Engineer: The target is a peptidoglycan-binding domain-containing protein from Aurantimonas, possibly just one domain of it: MSPTLKERDESMDVYALQIVLGALGYCTSMDGTYGRMTTNAVSHFQEKHKLPMTGEADSRTARRIKLEIQERGRRLRSAALAAGQVA

The starting binder is a nanobody: QVQLQESGGGLVQAGESLRLSCAASGGSLEDYVLGWFRQAPGKEREFVASIDWVGIPQYAMDFVKGRFTISRDNSKNTLYLQMNSLKPEDTAVYYCAAFDVRLLPFGGGAPFYWGQGTQVTVSS

Structure prediction before any mutation:
Amino acid sequence: MSPTLKERDESMDVYALQIVLGALGYCTSMDGTYGRMTTNAVSHFQEKHKLPMTGEADSRTARRIKLEIQERGRRLRSAALAAGQVA
Amino acid sequence: QVQLQESGGGLVQAGESLRLSCAASGGSLEDYVLGWFRQAPGKEREFVASIDWVGIPQYAMDFVKGRFTISRDNSKNTLYLQMNSLKPEDTAVYYCAAFDVRLLPFGGGAPFYWGQGTQVTVSS
């Protein structure tokens, strides 16, 4: 079972989560500490994607976050290629 | 096994600029989120900036006053941090980091690859 990240955790994994949530447009602290802002950002992500609103980055939530950031990357790469080809 | 090496640190006076570089070897950085962290004496390591694999940057809220710019050059497999208008409180060891977002926090425990750090000292 994958480790869940949750309030009071401090780690580089928390930094990584915060960075990715910020890239997806959620307001969160960037300090490697799973505080209230990070809990709120995860809860908002869970609500948007119809996941249980625990505020904890469990394996299901983390997997959805990975899918969303990968899709964002695909969209941005496709847009950049189209613009480069036009220019 | 990506290996990271920082360079460009040194002693500068307040108000001056410095450009840090982080060169990678042993693998392509294409699929990694890259970042700069710093650690001042007696303090915990803190986030400065990150840039994802498509070039979109993020900055620590306290540093987003237009002084620091992160960038990457995939053709040189290198990450940069341009630091302008430096202040004594920017004095720290600056670390380059890479992590694979696909291994985000569930059991995969993706190792962050760290450089050894480069000292930046800003005198008044």

How does it sit on the target?

Analyst: All structures and binding effects here are predicted, not measured. Numbering runs sequentially along each chain, without an antibody scheme. Framework residues F37, F47 and W114 cover a patch formed by target M12, Y15, I19 and M30. The binder's CDR3 loop lies against target A16, I19, A62, K66 and I69. In CDR2, W53 and V54 rest on the target helix from I69 to R77, D52 forms a salt bridge with target R72, and Q58 hydrogen-bonds to the target backbone at I19 and A23.

Engineer: What does L104F in CDR3 do?

Analyst: It ranks about level with the starting design, which remains the current lead. Leucine packs against target K66 and makes a backbone hydrogen bond to it. The larger phenylalanine also reaches target L17 and I65 but loses that bond, so gain and loss may cancel.

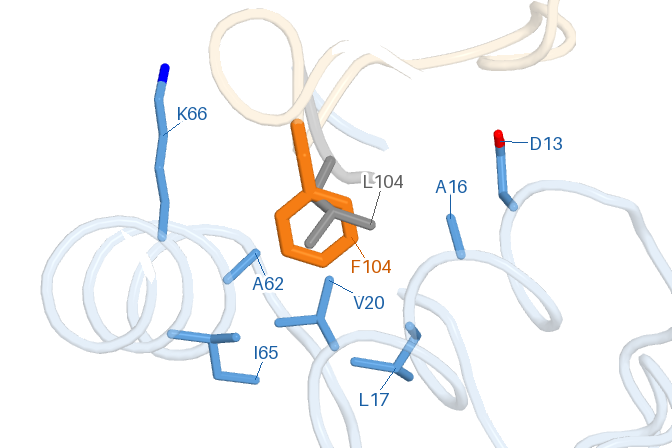
L104F is shown near target L17, I65 and K66, with the old side chain gray, the new one orange and target residues blue. Each close-up shows one of several predicted models, with close polar atoms joined by dashes; some don't hold up in repeat predictions, and the text doesn't count them.

Engineer: And F99L, also in CDR3?

Analyst: This mutant outperforms the start in silico and becomes the current lead. Leucine keeps the ring's contacts with target A16 and I19. Elsewhere in the loop, P105 gains packing against target A62, A110 against target M12, and P111 against target A16. A smaller side chain that is still hydrophobic may let the loop settle closer.

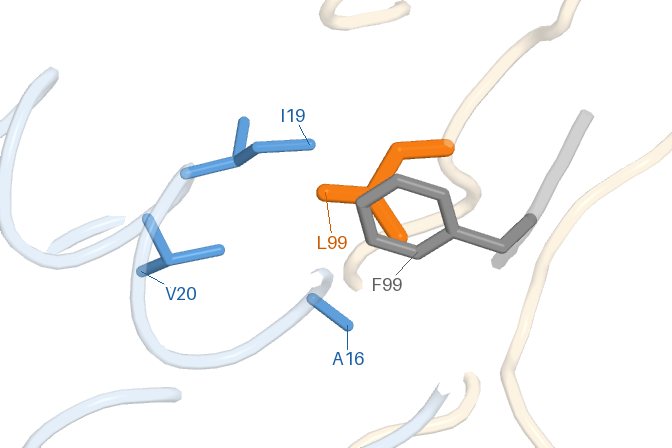
F99L is shown with target A16, I19 and V20.

Engineer: How does Q58M+L104Q+G107V fare?

Analyst: It ranks lower than the current lead and is dropped. Methionine at 58 still packs against target G22 and M30, but cannot replace glutamine's hydrogen bond to the target I19 backbone. In CDR3, Q104 only grazes target K66, and V107 loses glycine's backbone bond to target D13. The packing by binder P105 and P111 also goes. Any of these losses could contribute.

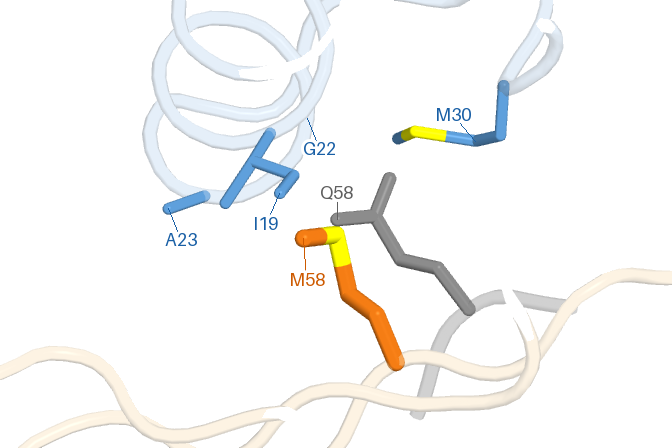
Q58M is shown with target I19, G22, A23 and M30.

Engineer: What about Q58T+F106S+G108R?

Analyst: It underperforms in silico, so the current lead stays. The shorter threonine touches target M30 but loses the bond to target I19. In CDR3, F106 lies against target L5, A16 and L17, whereas serine only brushes target S2. Arginine at 108 finds no stable partner. The lost bond and lost hydrophobic cover are both plausible causes.

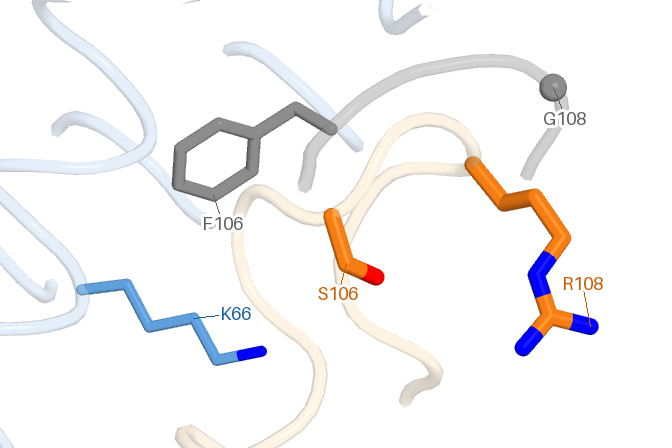
F106S and G108R are shown with target K66, the old binder overlaid on the new pose.

Engineer: And Q58N+L104I+F106M?

Analyst: By the model, it is far less likely to bind, and it is set aside. Asparagine keeps an amide but is one carbon shorter, and the bond to target I19 disappears. I104 packs against target V20 and K66 without the backbone bond, while M106 leaves the ring's patch for target A62. The contacts don't explain why this drop is so much larger.

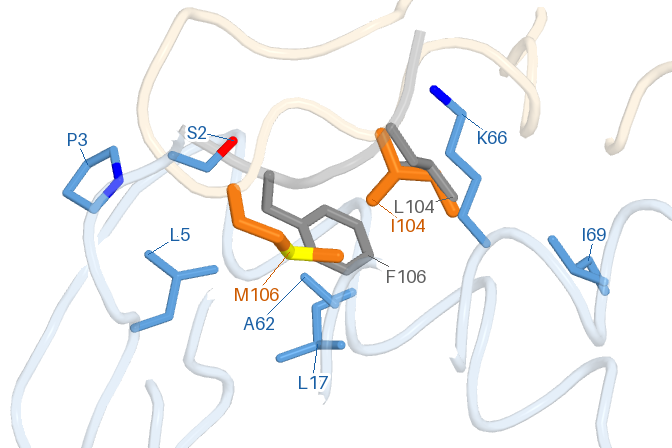
F106M and L104I are shown with target L5, L17, A62 and K66.

Engineer: What happens with D52I+L99Q+V101I?

Analyst: It ranks far lower and is not kept. I52 trades the salt bridge with target R72 for packing against target A23 and I69. Q99 loses target I19 and scarcely meets target A16, while position 101 in CDR3 stays on target I69. Binder F47 also loses its backbone bond to target Y15. A polar amide probably suits the hydrophobic surface under 99 poorly, though the missing salt bridge could matter too.

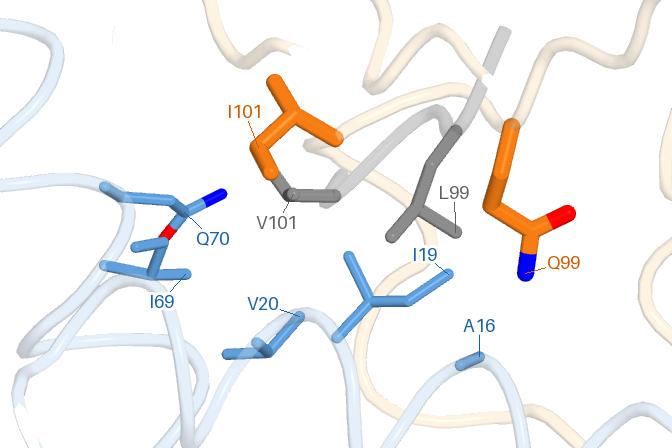
V101I and L99Q are shown with target A16, I19, V20 and I69.

Engineer: Does W53S in CDR2 change anything?

Analyst: It ranks about the same, leaving the current lead in place. Tryptophan covers target I69, G73 and L76, while serine just skims target G73 and R77. Binder L99 loses target I19, and binder F106 gains a backbone bond to target S2. The large ring appears dispensable despite its contacts.

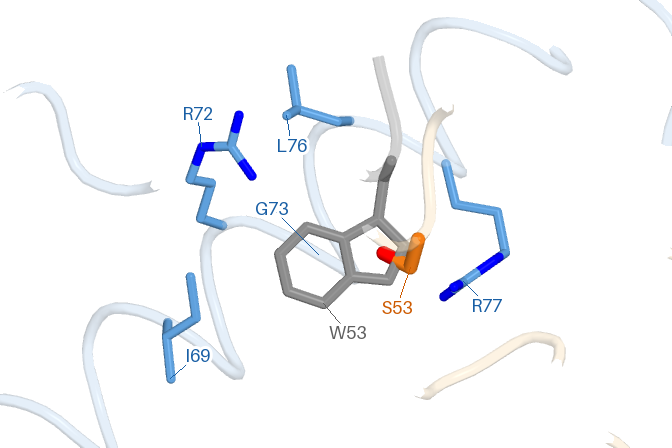
W53S is shown with target I69, G73, L76 and R77.

Engineer: How about D31R+W53R+F106A?

Analyst: It is about as likely to bind, by the model, and is not adopted. In CDR1, reversing the charge at 31 removes a salt bridge with target R77. R53 and A106 give up nearly all the packing of the two rings, while binder L104 picks up target V20. The contacts don't explain this tolerance, but it cautions against blaming the earlier drops on losing F106 alone.

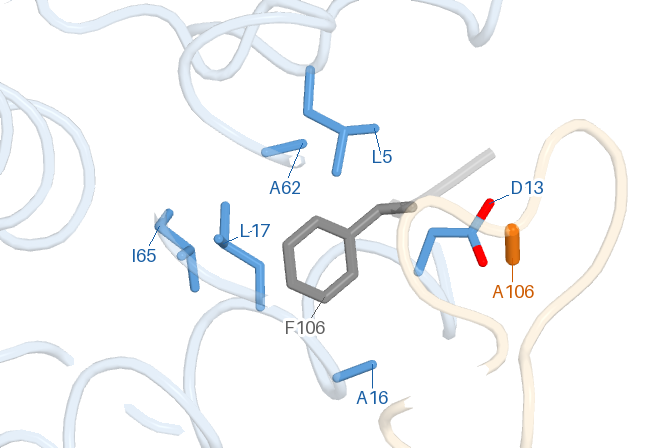
F106A is shown with target L5, D13, A16 and L17.

Engineer: What comes of L99D+G109A+F112I, all in CDR3?

Analyst: It underperforms heavily in silico and is discarded. In the current lead, L99 and F112 together cover target M12, A16 and I19, and G109 grazes target D13. The mutant cannot be placed reliably, so its contacts are unknown. Burying aspartate's charge against that hydrophobic helix is a likely cost, although no substitution is isolated.

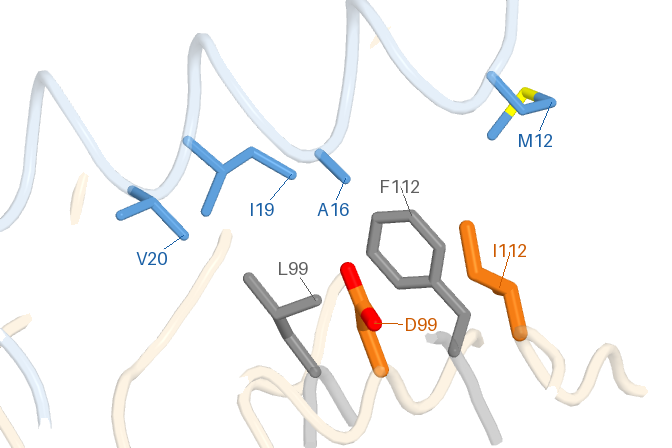
F112I and L99D are shown with target M12, A16, I19 and V20.

Engineer: And D31T+D52I+F112D?

Analyst: This one ranks far below the current lead, which stands. Again there is no trustworthy binding arrangement. The substitutions remove the acidic partners of target R77 and R72 and put a charge where a ring covers target M12, A16 and I19. Since an earlier mutant tolerates losing D31, positions 52 and 112 are the stronger suspects.

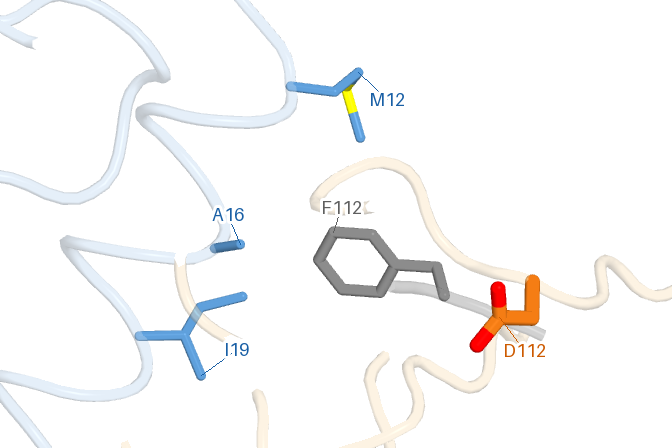
F112D is shown with target M12, A16 and I19.

Engineer: What does V33I+V54M+R102A do?

Analyst: It ranks higher and becomes the current lead, with F99L retained. In CDR1, valine at 33 hardly reaches target I19, whereas the larger isoleucine packs against target I69. M54 keeps valine's contact with target L76. In CDR3, A102 keeps the backbone bond to target K66, and binder F106 adds target D13. Better hydrophobic filling may help, as may removing a positive charge near target K66, but the credit belongs to the set.

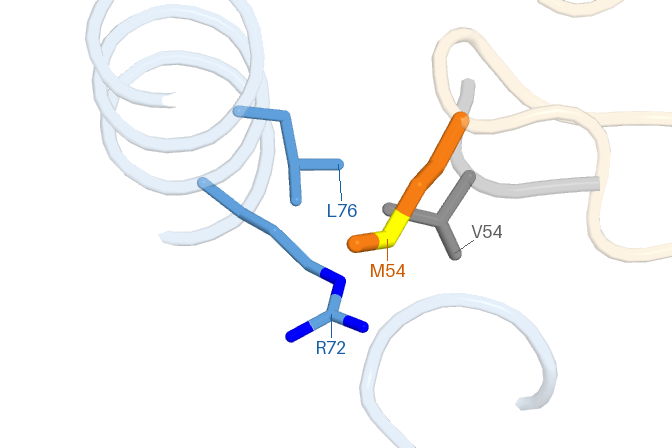
V54M is shown with target R72 and L76.

Engineer: How does P105L+G107T+G109F in CDR3 compare?

Analyst: It performs similarly in silico and is not carried forward. L105 exchanges proline's packing against target A62 for a backbone bond to target S2. T107 has no lasting contact, and F109 only brushes target D13, as glycine does. Binder L104 loses its bond to target K66, and binder F106 loses some packing. The added bulk seems to buy nothing overall.

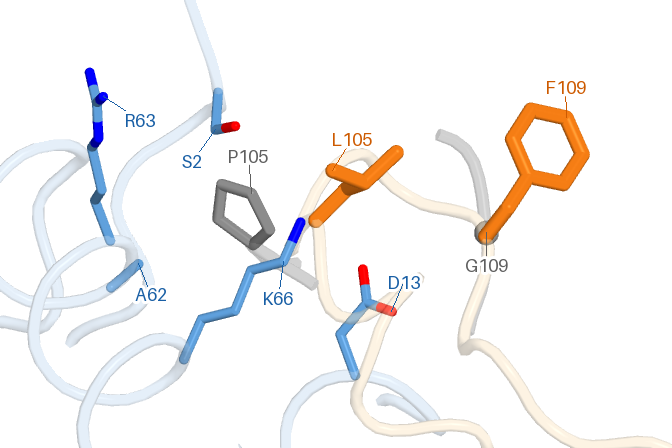
P105L and G109F are shown with target S2, D13, A62 and K66.

Engineer: What about W53G?

Analyst: Its rank is essentially unchanged, so the current lead holds. Glycine gives up the contacts with target I69 and G73. Meanwhile, binder I33 gains target I19 and binder D52 regains a salt bridge with target R72, which may compensate. This agrees with the serine result.

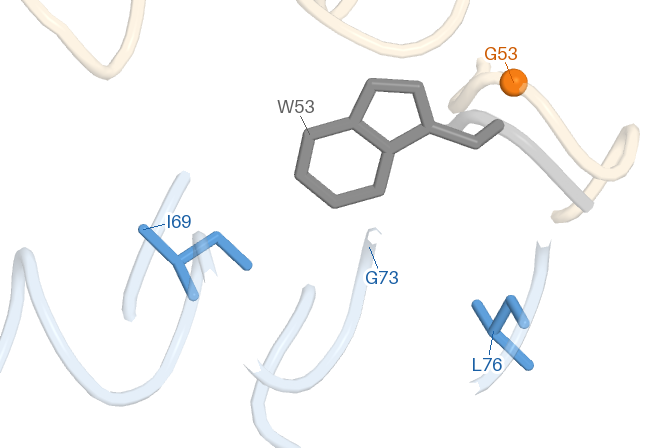
W53G is shown with target I69, G73 and L76.

Engineer: And G107Y alone?

Analyst: The model finds it about equally likely to bind, and glycine stays. Glycine lightly touches target S2, P3 and D13, while tyrosine makes no persistent contact. Its ring apparently finds no surface to lie against.

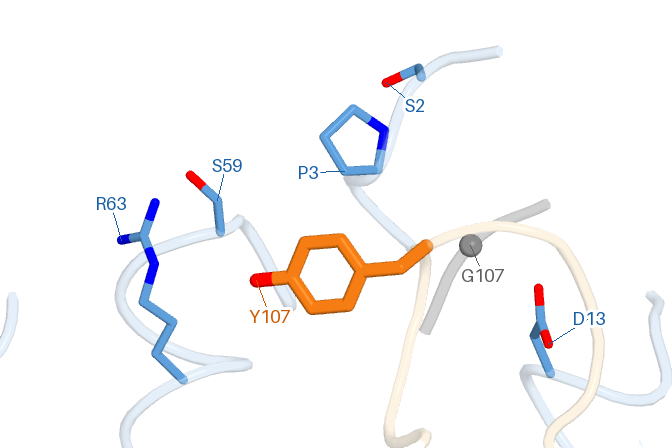
G107Y is shown with target S2, P3, D13 and R63.

Engineer: What does V101I do by itself?

Analyst: It ranks alongside the current lead without replacing it. Isoleucine keeps target I69 and adds target Q70, to no evident benefit. That suggests the drop with D52I+L99Q+V101I comes from the other substitutions, though the background differs.

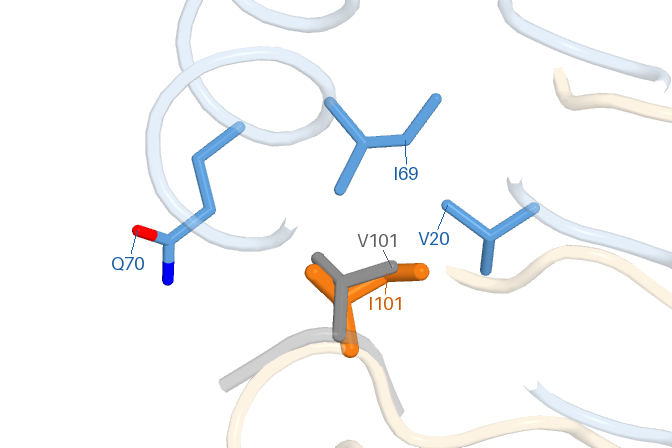
V101I is shown with target V20, I69 and Q70.

Engineer: How does P111V in CDR3 fare?

Analyst: In silico it is roughly a tie, so proline stays. Valine makes less contact with target A16. Binder A110 loses its packing against target M12 and its backbone bond to target D13, but binder G109 forms such a bond instead. The loop seems able to swap one arrangement for another.

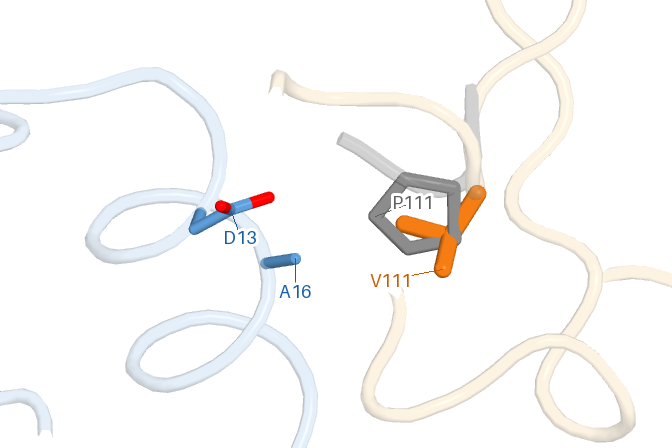
P111V is shown with target D13 and A16.

Engineer: And L104I on its own?

Analyst: It ranks about the same, and leucine is retained. Isoleucine, similar in size and hydrophobicity, preserves both the packing and the backbone bond at target K66, although binder F106 loses target A62. This substitution alone is therefore unlikely to explain the fall of Q58N+L104I+F106M.

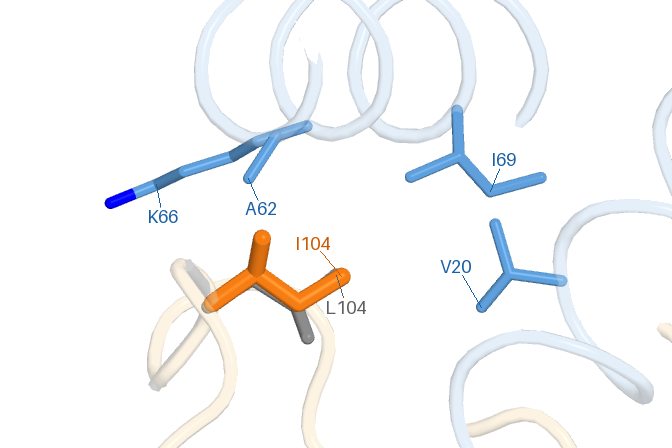
L104I is shown with target V20, A62, K66 and I69.

Engineer: Which design is best overall?

Analyst: It is V33I+V54M+F99L+R102A, which ranks far above the start and has a moderately confident predicted interface: QVQLQESGGGLVQAGESLRLSCAASGGSLEDYILGWFRQAPGKEREFVASIDWMGIPQYAMDFVKGRFTISRDNSKNTLYLQMNSLKPEDTAVYYCAALDVALLPFGGGAPFYWGQGTQVTVSS

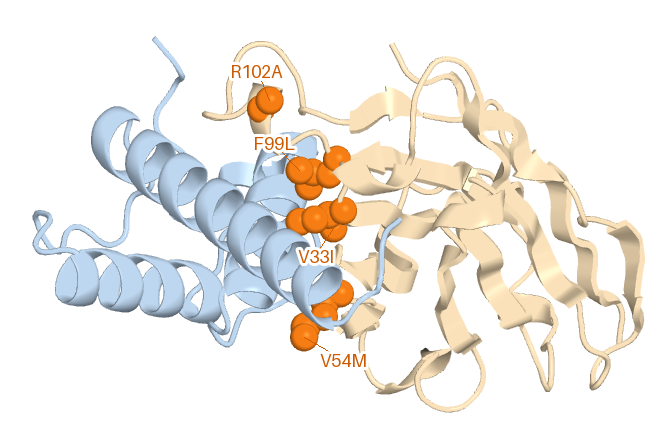
The final complex is shown with the target pale blue, the binder pale orange and the side chains changed by V33I+V54M+F99L+R102A as orange spheres.

Engineer: So what does this target want from a binder?

Analyst: The predictions favor hydrophobic cover over target M12, Y15, A16 and I19, supplied by binder F37, F47, L99, F112 and W114. Leucine over phenylalanine at 99 is the only gain traced to a single substitution. Along the target helix bearing K66, I69 and L76, they favor binder I33, M54 and A102 as a set, with valine or isoleucine at 101 and a hydrophobic residue at 104.

They also favor keeping binder Q58, whose amide reaches the target I19 backbone, and D52, near target R72. Replacing either, or putting polar or charged side chains at 99 or 112, is best avoided, though that evidence comes entirely from combined substitutions. Binder position 53 tolerates small residues, the ring at 106 is dispensable in at least one combination, and extra bulk at 107 or 109 brings no predicted advantage.